Changing a minibinder against cytochrome c

The target is a cytochrome c from Hyphomicrobiales, possibly a single domain of a larger protein.

Target sequence: MNFTKTVAAAAIILATAAGAFAHSGAKGVVKERMELMKDIARQMKIVGGMVKGEAQFDAGAMSRAALAIASHADEIPQYFPEGSLEAPSEALPVIWKDWDTFLELTDDFQEKAIALSKSAASATDVAAIRPQFLELGKTCSTCHREFRKAD

The site is a largely helical surface with an adjoining loop. It faces a 73-residue minibinder.

Starting binder sequence: NEEVRNQVKLLIVEFKRAMKKRANRNGRRDRTPPAEPYTEEEEAAVIAFLKAFAAERGVTYTEEELAEIFDAV

Modelled complex:
């Protein structure tokens, strides 16, 4: 298996690194959504570590991490009130122009996280789960390319 | 039992997702959907169902415990 084909996992890791903002200047809803994305990234790292063989596969732990992601995904839209672009936000104003697309991507992200949680609960081998994790990670990349500042 | 707790949480997430979709059909142009797109009666019905679901699997939850789980997910 070509583990390095996990472009989505790399994109997720890059997003989490970009989200590692110890900026005390973030306030209000911008601070809250940055913390939400950090929490999502932490859970994605737990799943990704098992997928990459960096941690031993633990079906229960993977299922719980994916469930946490699904719960966080449900919260995403409420953290993007129109015009919430104050520094240090990296969100693009096009979010509110293309709000339906933004919602569809967050919905797809949650759907995939739910599916991963269910699949992981009954999996005996991480190989069976790897494709679902890659698809979940592609959703992260798609949203960030469309709606977040480059860099 | 961690497995049953995780199954309960999954059912809650799926319920909240379904209710959000119902609410979106009624107020799609709303940039901020309602915080709770379900009634207290609907929530109580789900909690009663989850209590029975867990009991069938050997886990007894109080309604208070299930309400706490419901709010956390």
């Amino acid at each position: 298996m070509n583990f390095t084909k996990t472009v989505a996992a790399a994109a997720i890791i890059l997003a989490t690194a970009a989200g590692a903002f110890a900026h005390s200047g973030a306030k209000g809803v911008v601070k809250e959504r940055m913390e939400l994305m950090k929490d999502i990234a932490r859970q994605m790292k737990i799943v990704g570590g098992m997928v990459k063989g960096e941690a031993q596969f633990d079906a229960g732990a993977m299922s719980r991490a994916a469930l946490a992601i699904a719960s966080h995904a449900d919260e995403i839209p409420q953290y993007f009130p129109e015009g919430s672009l104050e520094a240090p936000s990296e969100a693009l104003p096009v979010i509110w122009k293309d709000w339906d697309t933004f919602l569809e991507l967050t919905d797809d992200f949650q759907e995939k996280a739910i599916a991963l949680s269910k699949s992981a609960a009954s999996a005996t081998d991480v190989a069976a789960i790897r494709p679902q994790f890659l698809e979940l990670g592609k959703t992260c990349s798609t949203c960030h390319r469309e709606f977040r500042k480059a860099d | 039992n961690e497995e049953v707790r995780n199954q309960v949480k999954l059912l809650i997430v799926e319920f909240k997702r379904a209710m959000k979709k119902r609410a979106n059909r009624n107020g799609r142009r709303d940039r901020t959907p309602p915080a709770e797109p379900y009634t207290e009666e609907e929530e109580a019905a789900v909690i009663a169902f989850l209590k029975a679901f867990a009991a069938e699997r050997g886990v007894t939850y109080t309604e208070e415990e299930l309400a706490e789980i419901f709010d956390a997910v």

On the target, nonpolar L67 and I114 lie among polar and charged residues, including S63, R64 and K118. Further along are the acidic D74, D107 and E111, and then P77, W96 and W99. The starting binder lays its first helix across this surface and reaches the tryptophans with the loop that follows. Every structure and outcome here is computed, and none comes from a binding experiment. Each round mutates the running best and is compared with it.

Round 1 makes L11H in the binder's first helix, and the variant scores above the starting design. Neither leucine nor histidine keeps a steady contact with the target. Elsewhere, binder R31 gains a backbone hydrogen bond to target W99, and binder P33 settles against target P77. The benefit may be indirect, since nothing at position 11 explains it. L11H is carried forward.

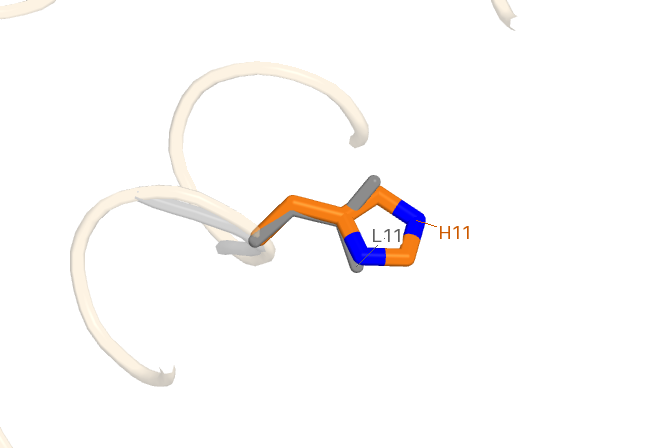
L11H, with no target residue near enough to draw; close-ups show the old side chain in gray, the new one in orange and target residues in blue. In every panel, a dashed line is a polar contact in that particular model; the description keeps to bonds found in a majority of the models.

Round 2 combines R17E with the loop mutations R31Y and T32V, and scores far below the running best. The variant has no reliable placement on the target. R17 had formed a salt bridge with target D107 and lain against Q110 and E111, while R31 held the target's W96 and W99; T32 only grazed the surface. A glutamate facing acidic residues is plausibly repelled, but the three mutations cannot be separated. None is kept.

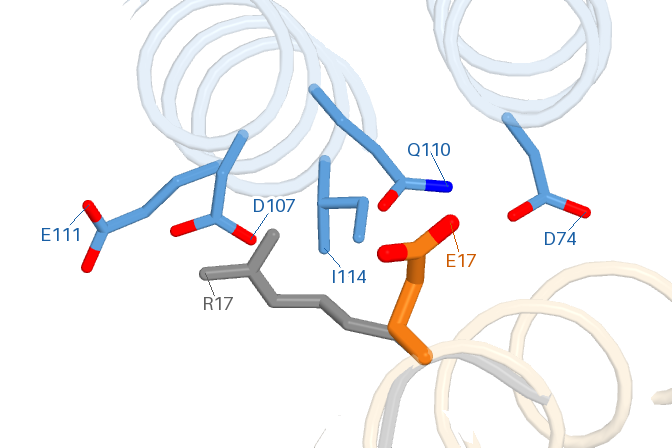
R17E laid onto the earlier pose, with target D74, D107, Q110, E111 and I114.

Round 3 tries V13Y, which lands far below the running best. Valine sits against the target's L67 and I114, in the middle of the helical interface. With tyrosine, no dependable pose emerges. The likely reason is that a large ring cannot fit where a small branched side chain lets the helices approach closely. V13 stays.

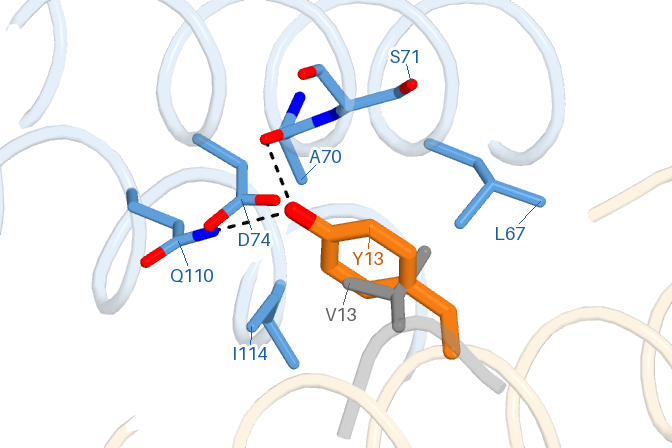
V13Y with target L67, A70, S71, D74, Q110 and I114.

Round 4 brings together V13I, K20L and K21Y, and the result scores far below the running best. Its position on the target is uncertain. The two binder lysines had formed salt bridges, K20 with target D74 and K21 with target D107, and neither replacement carries a charge. Isoleucine also adds bulk at position 13. Any of these could contribute, and all are dropped.

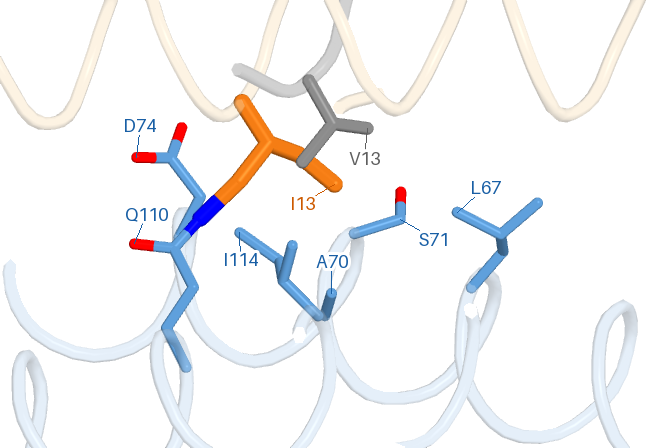
V13I with target L67, A70, S71, D74, Q110 and I114.

In round 5, N6Q scores about level with the running best. Asparagine hydrogen-bonds to target S63 and rests on R64. The longer glutamine does both, and also reaches the S63 backbone and L67. Meanwhile binder E2 stops packing on R64, and binder R17 loses its hydrogen bonds to target Q110 and the D107 backbone. Gains and losses may cancel, and N6Q is not adopted.

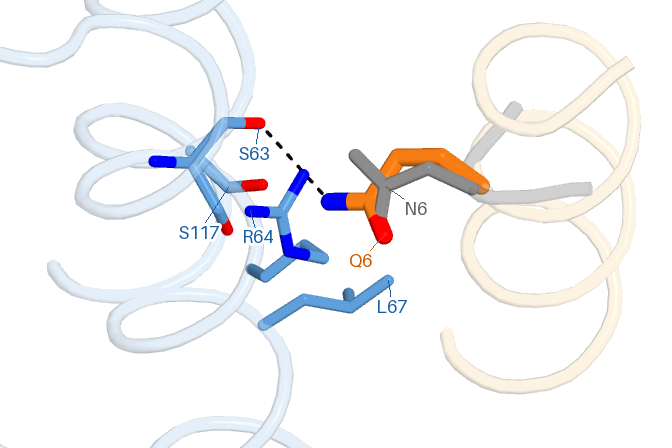
N6Q with target S63, R64, L67 and S117.

Round 6 introduces L10F, V13W and R17Y, which together score far below the running best. No convincing complex is predicted. L10 and V13 had covered target L67, with L10 also against K118 and V13 against I114. Three aromatic rings probably crowd this face of the helix, and R17Y removes the charge paired with target D107. The individual shares are unknown, and the set is discarded.

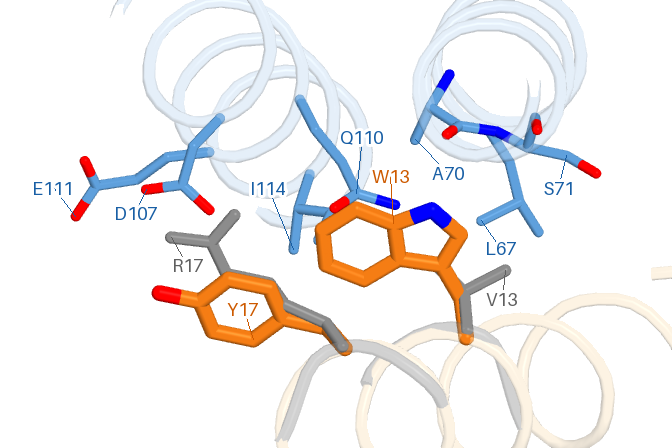
V13W and R17Y laid onto the earlier pose, with target L67, A70, S71, D107, Q110, E111 and I114.

Round 7 makes E3Q, and the score is essentially unchanged. This position near the start of the binder has no lasting target contact, charged or neutral. A salt bridge appears far away, between binder R29 and target D100, without any evident benefit. E3 remains.

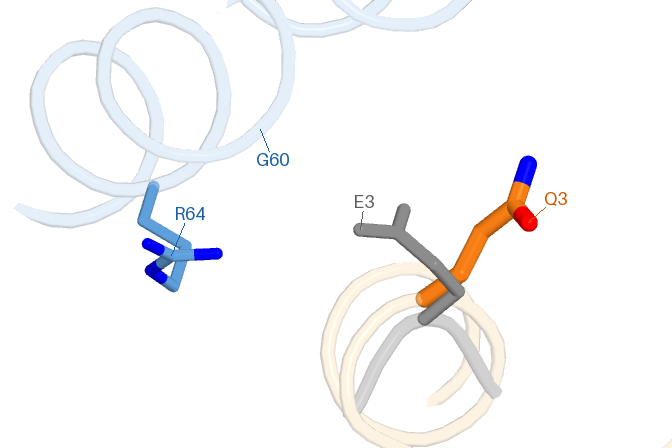
E3Q with target G60 and R64.

With E14D, round 8 scores below the running best. Glutamate forms a salt bridge with target K118 and lies against I114. Aspartate, one carbon shorter, keeps the bridge but not the packing. Binder R17 gains a bridge to target E111 but leaves Q110, and binder R31 loses its backbone bond to W99. Charge alone is apparently not enough at position 14, and the glutamate is retained.

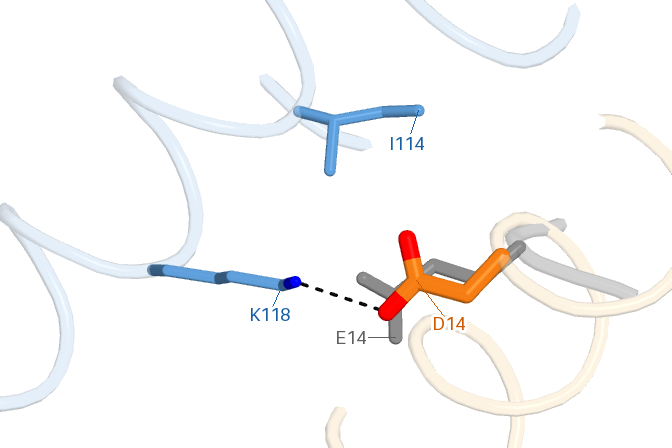
E14D with target I114 and K118.

Round 9 tests K20R, and it scores above the running best. Lysine paired only with target D74. Arginine bridges D74 and D107 and hydrogen-bonds to Q110, probably because its broad guanidinium group can donate in several directions at once. Binder R17 trades its hydrogen bonds to Q110 and the D107 backbone for a salt bridge with target E111, and binder V13 now touches target A70. K20R joins L11H in the running best.

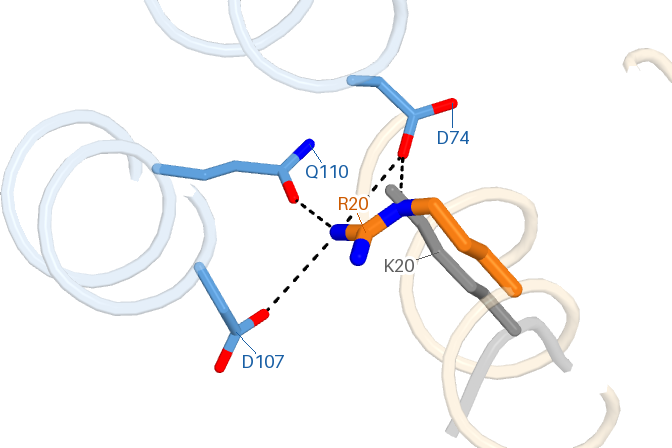
K20R with target D74, D107 and Q110.

Round 10 makes N6H and scores on a par with the running best. Histidine preserves the hydrogen bond to target S63 and the contact with R64, while its ring adds packing on S63 and L67. Binder E2 loses its packing on R64. As with glutamine, broader contact here brings no clear gain, and the variant is set aside.

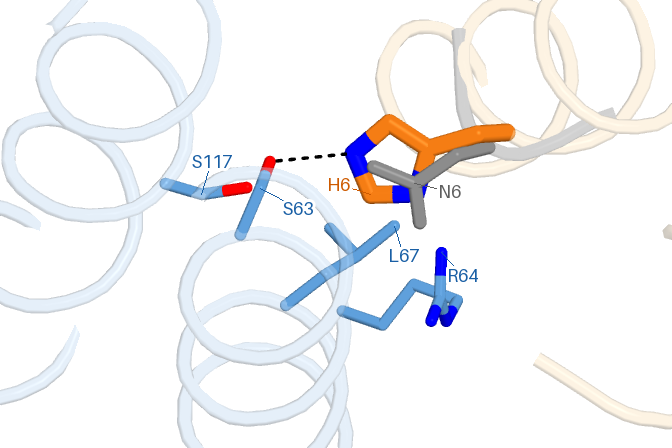
N6H with target S63, R64, L67 and S117.

Round 11 combines N6H, K21L and T32P, and the trio scores above the running best. H6 now hydrogen-bonds to target S117 as well as S63. L21 gives up the lysine's salt bridge and only brushes target D107, which binder R17 and R20 still engage. In the loop, threonine had hardly touched the target, whereas proline rests on its Q78 and P81, and binder R31 gains packing on W96. Binder E2, K9 and E14 lose their packing on target R64, L67 and I114, respectively.

Proline may steady the loop in a shape that suits the surface. Since N6H alone made no difference, the gain seems to need K21L, T32P or some combination, but no single mutation can be credited. All three are carried forward.

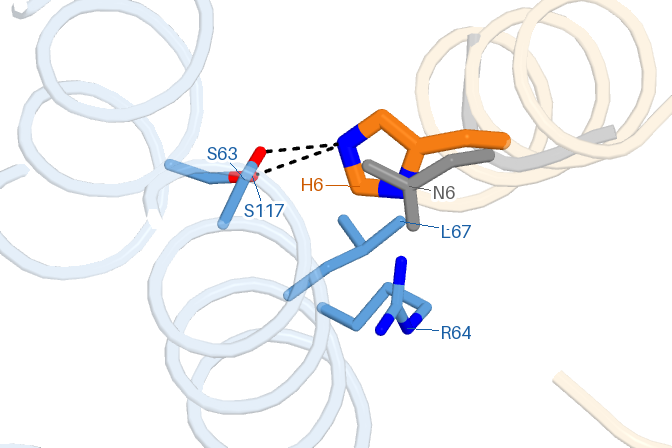
N6H with target S63, R64, L67 and S117.

In round 12, E56A leaves the score about where it was. The position is in the binder's second helix, and neither side chain has a steady hold on the target. Removing a charge away from the interface seems to matter little, and E56 stays.

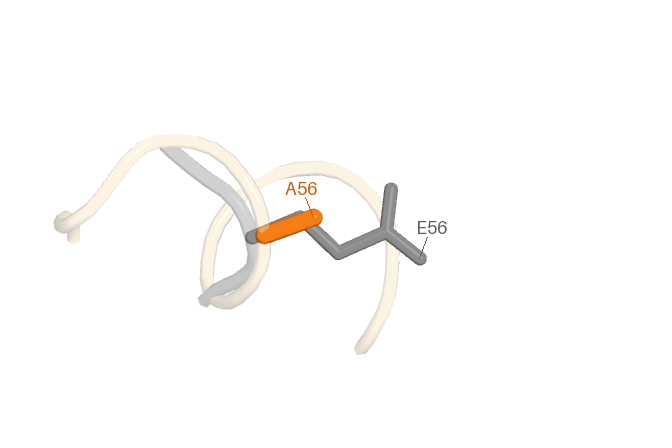
E56A, with no target residue near enough to draw.

Round 13 tries L21F, which scores far below the running best. Phenylalanine presses on target D107, where leucine made only slight contact. Binder R17 loses its salt bridge to target E111, although binder R20 and R31 gain hydrogen bonds to D74 and W99. A nonpolar ring against a carboxylate may disturb the charged network, but the contacts hardly account for so large a drop. L21 is kept.

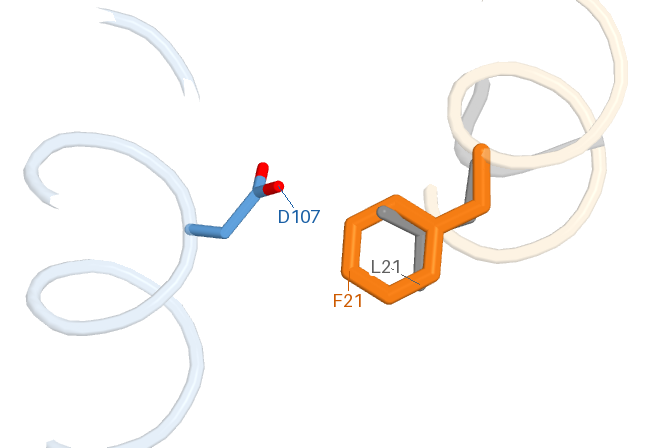
L21F with target D107.

Round 14 makes R20N, and the design falls below the running best. Asparagine hydrogen-bonds to target D74 and its backbone, but the salt bridges to D74 and D107 and the bond to Q110 are gone. New packing by binder E14 and R17 does not make up for this. Together with round 9, this suggests that position 20 benefits from both positive charge and reach. R20 remains.

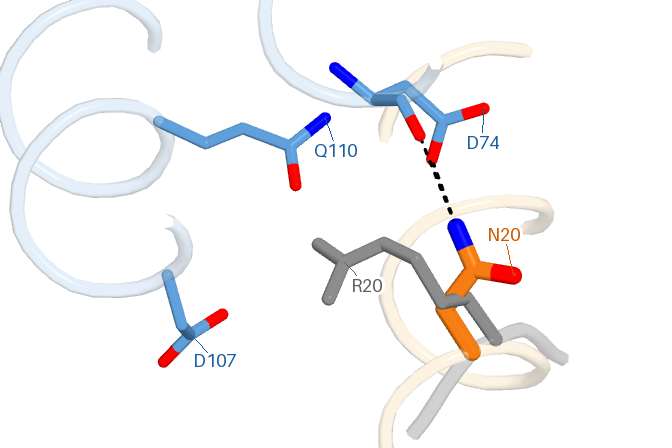
R20N with target D74, D107 and Q110.

E63D, in round 15, scores much the same as the running best. This binder position lies in the third helix and makes no steady target contact with either acid. Binder R17 picks up packing on target E111, to no apparent effect. The mutation is not kept.

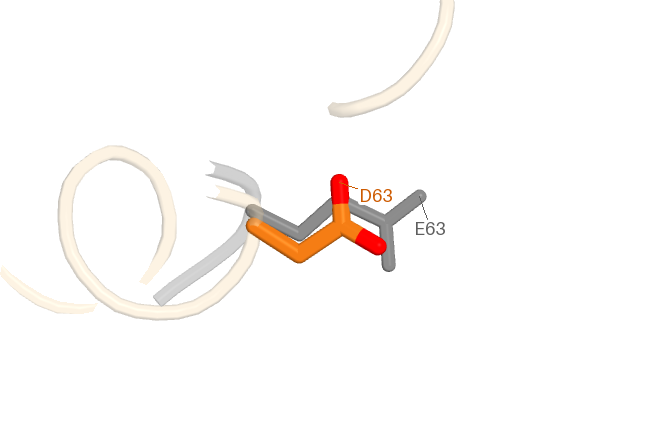
E63D, with no target residue near enough to draw.

Round 16 places A35K in the binder's loop, and the score holds roughly even. Alanine just skims target Q78, while the longer lysine lies against it, and binder R17 again packs on target E111. Extra contact at the rim appears to add little, so A35 stays.

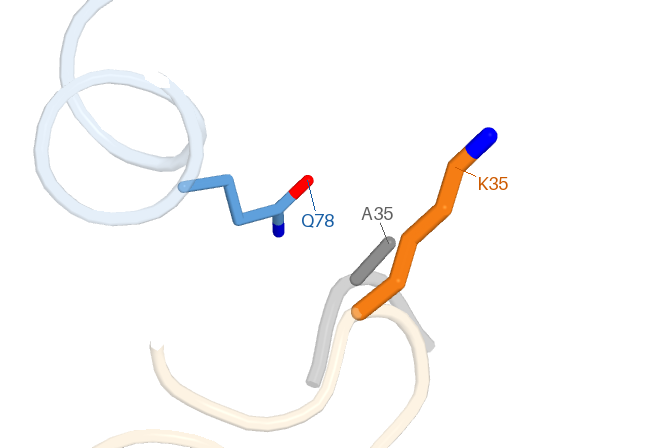
A35K with target Q78.

Round 17 makes L10Y, and the variant scores far below the running best. Leucine had rested on target L67 and K118. With tyrosine the binder adopts a different pose, in which Y10 hydrogen-bonds to the backbone of target H23 and packs on A26. These contacts belong to another arrangement altogether, which suggests that the ring fits poorly in the original one. L10 is retained.

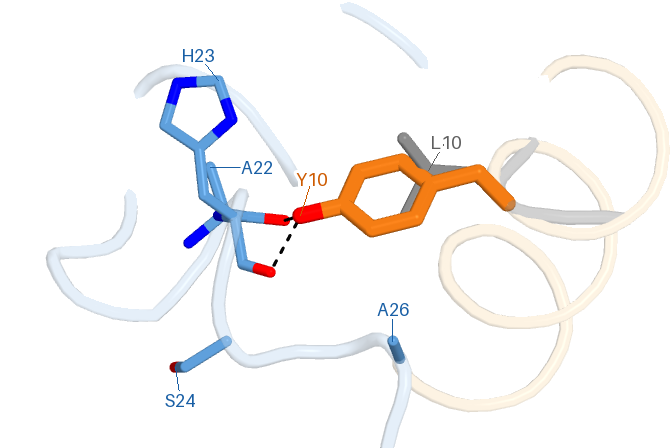
L10Y with the old binder laid onto the new pose, showing target A22, H23, S24 and A26.

In round 18, L21Y comes in far below the running best. Tyrosine has no steady target contact, even where leucine grazed D107, and the only other difference is binder R17 packing on target E111. The contacts do not explain the loss. Both rings tried here fare badly, though only phenylalanine presses on D107, so that contact cannot be the whole story. L21 stays.

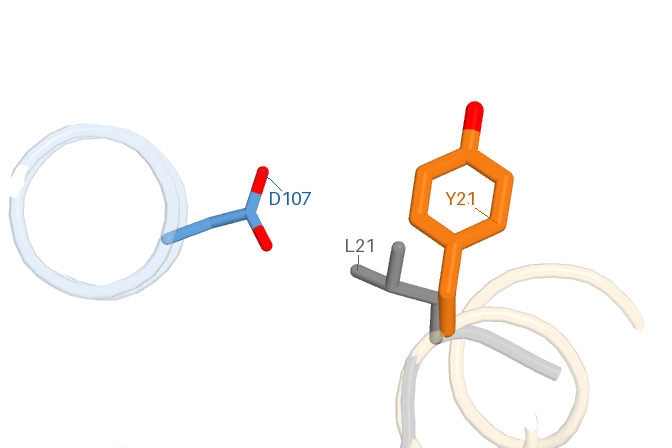
L21Y with target D107.

Round 19 combines R17P, L21Y and P32M, and scores far below the running best. The binder finds no trustworthy pose. R17P removes the salt bridges to target D107 and E111 and puts proline, which lacks a backbone NH, inside a helix. P32M replaces the ring that lay on target Q78 and P81. L21Y is already very costly alone, so the harm from the other two is unknown. None is adopted.

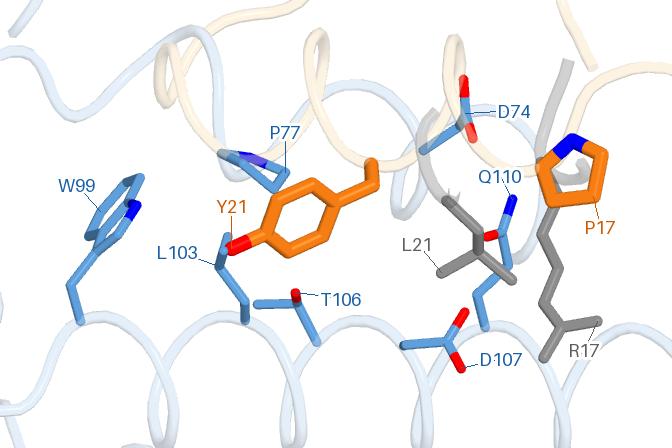
R17P and L21Y laid onto the earlier pose, with target D74, P77, W99, L103, T106, D107 and Q110.

The best design overall is the one from round 11, carrying N6H, L11H, K20R, K21L and T32P. It scores far above the start, and its interface is predicted with confidence.

Final binder sequence: NEEVRHQVKLHIVEFKRAMRLRANRNGRRDRPPPAEPYTEEEEAAVIAFLKAFAAERGVTYTEEELAEIFDAV

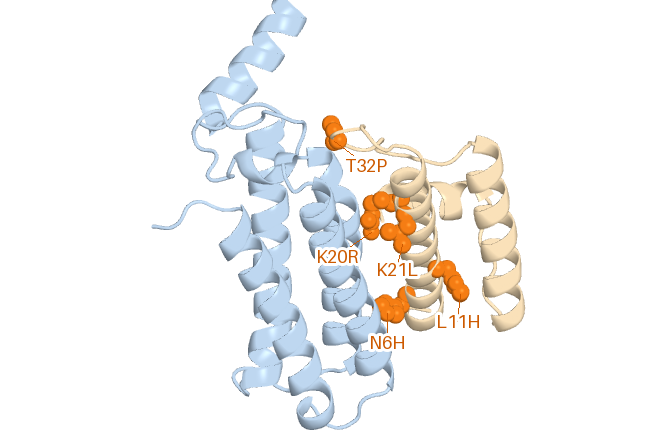
The whole final complex, with the target in pale blue, the binder in pale orange and side chains that differ from the start as orange spheres.

The predictions favor a binder with compact nonpolar side chains over the target's L67 and I114, namely leucine at position 10 and valine at 13. Beside them, they prefer glutamate to aspartate at 14, opposite target K118. The target's acidic D74, D107 and E111 are best met by arginines at 17 and 20. The evidence is direct at 20, where arginine outdoes lysine and asparagine, while R17 is replaced only in combinations.

Binder position 6 accepts asparagine, glutamine or histidine, each hydrogen-bonding to target S63. In the modelled loop, R31 lies on target W96 and W99, and prolines 32 and 33 cover target P77, Q78 and P81. Histidine is favored over leucine at 11 for no clear reason, while the changes tried at 3, 35, 56 and 63 matter little. The predictions argue against aromatic rings at 10, 13 and 21, against shorter side chains at 14 and 20, and, more tentatively, against giving up the positive charge at 17.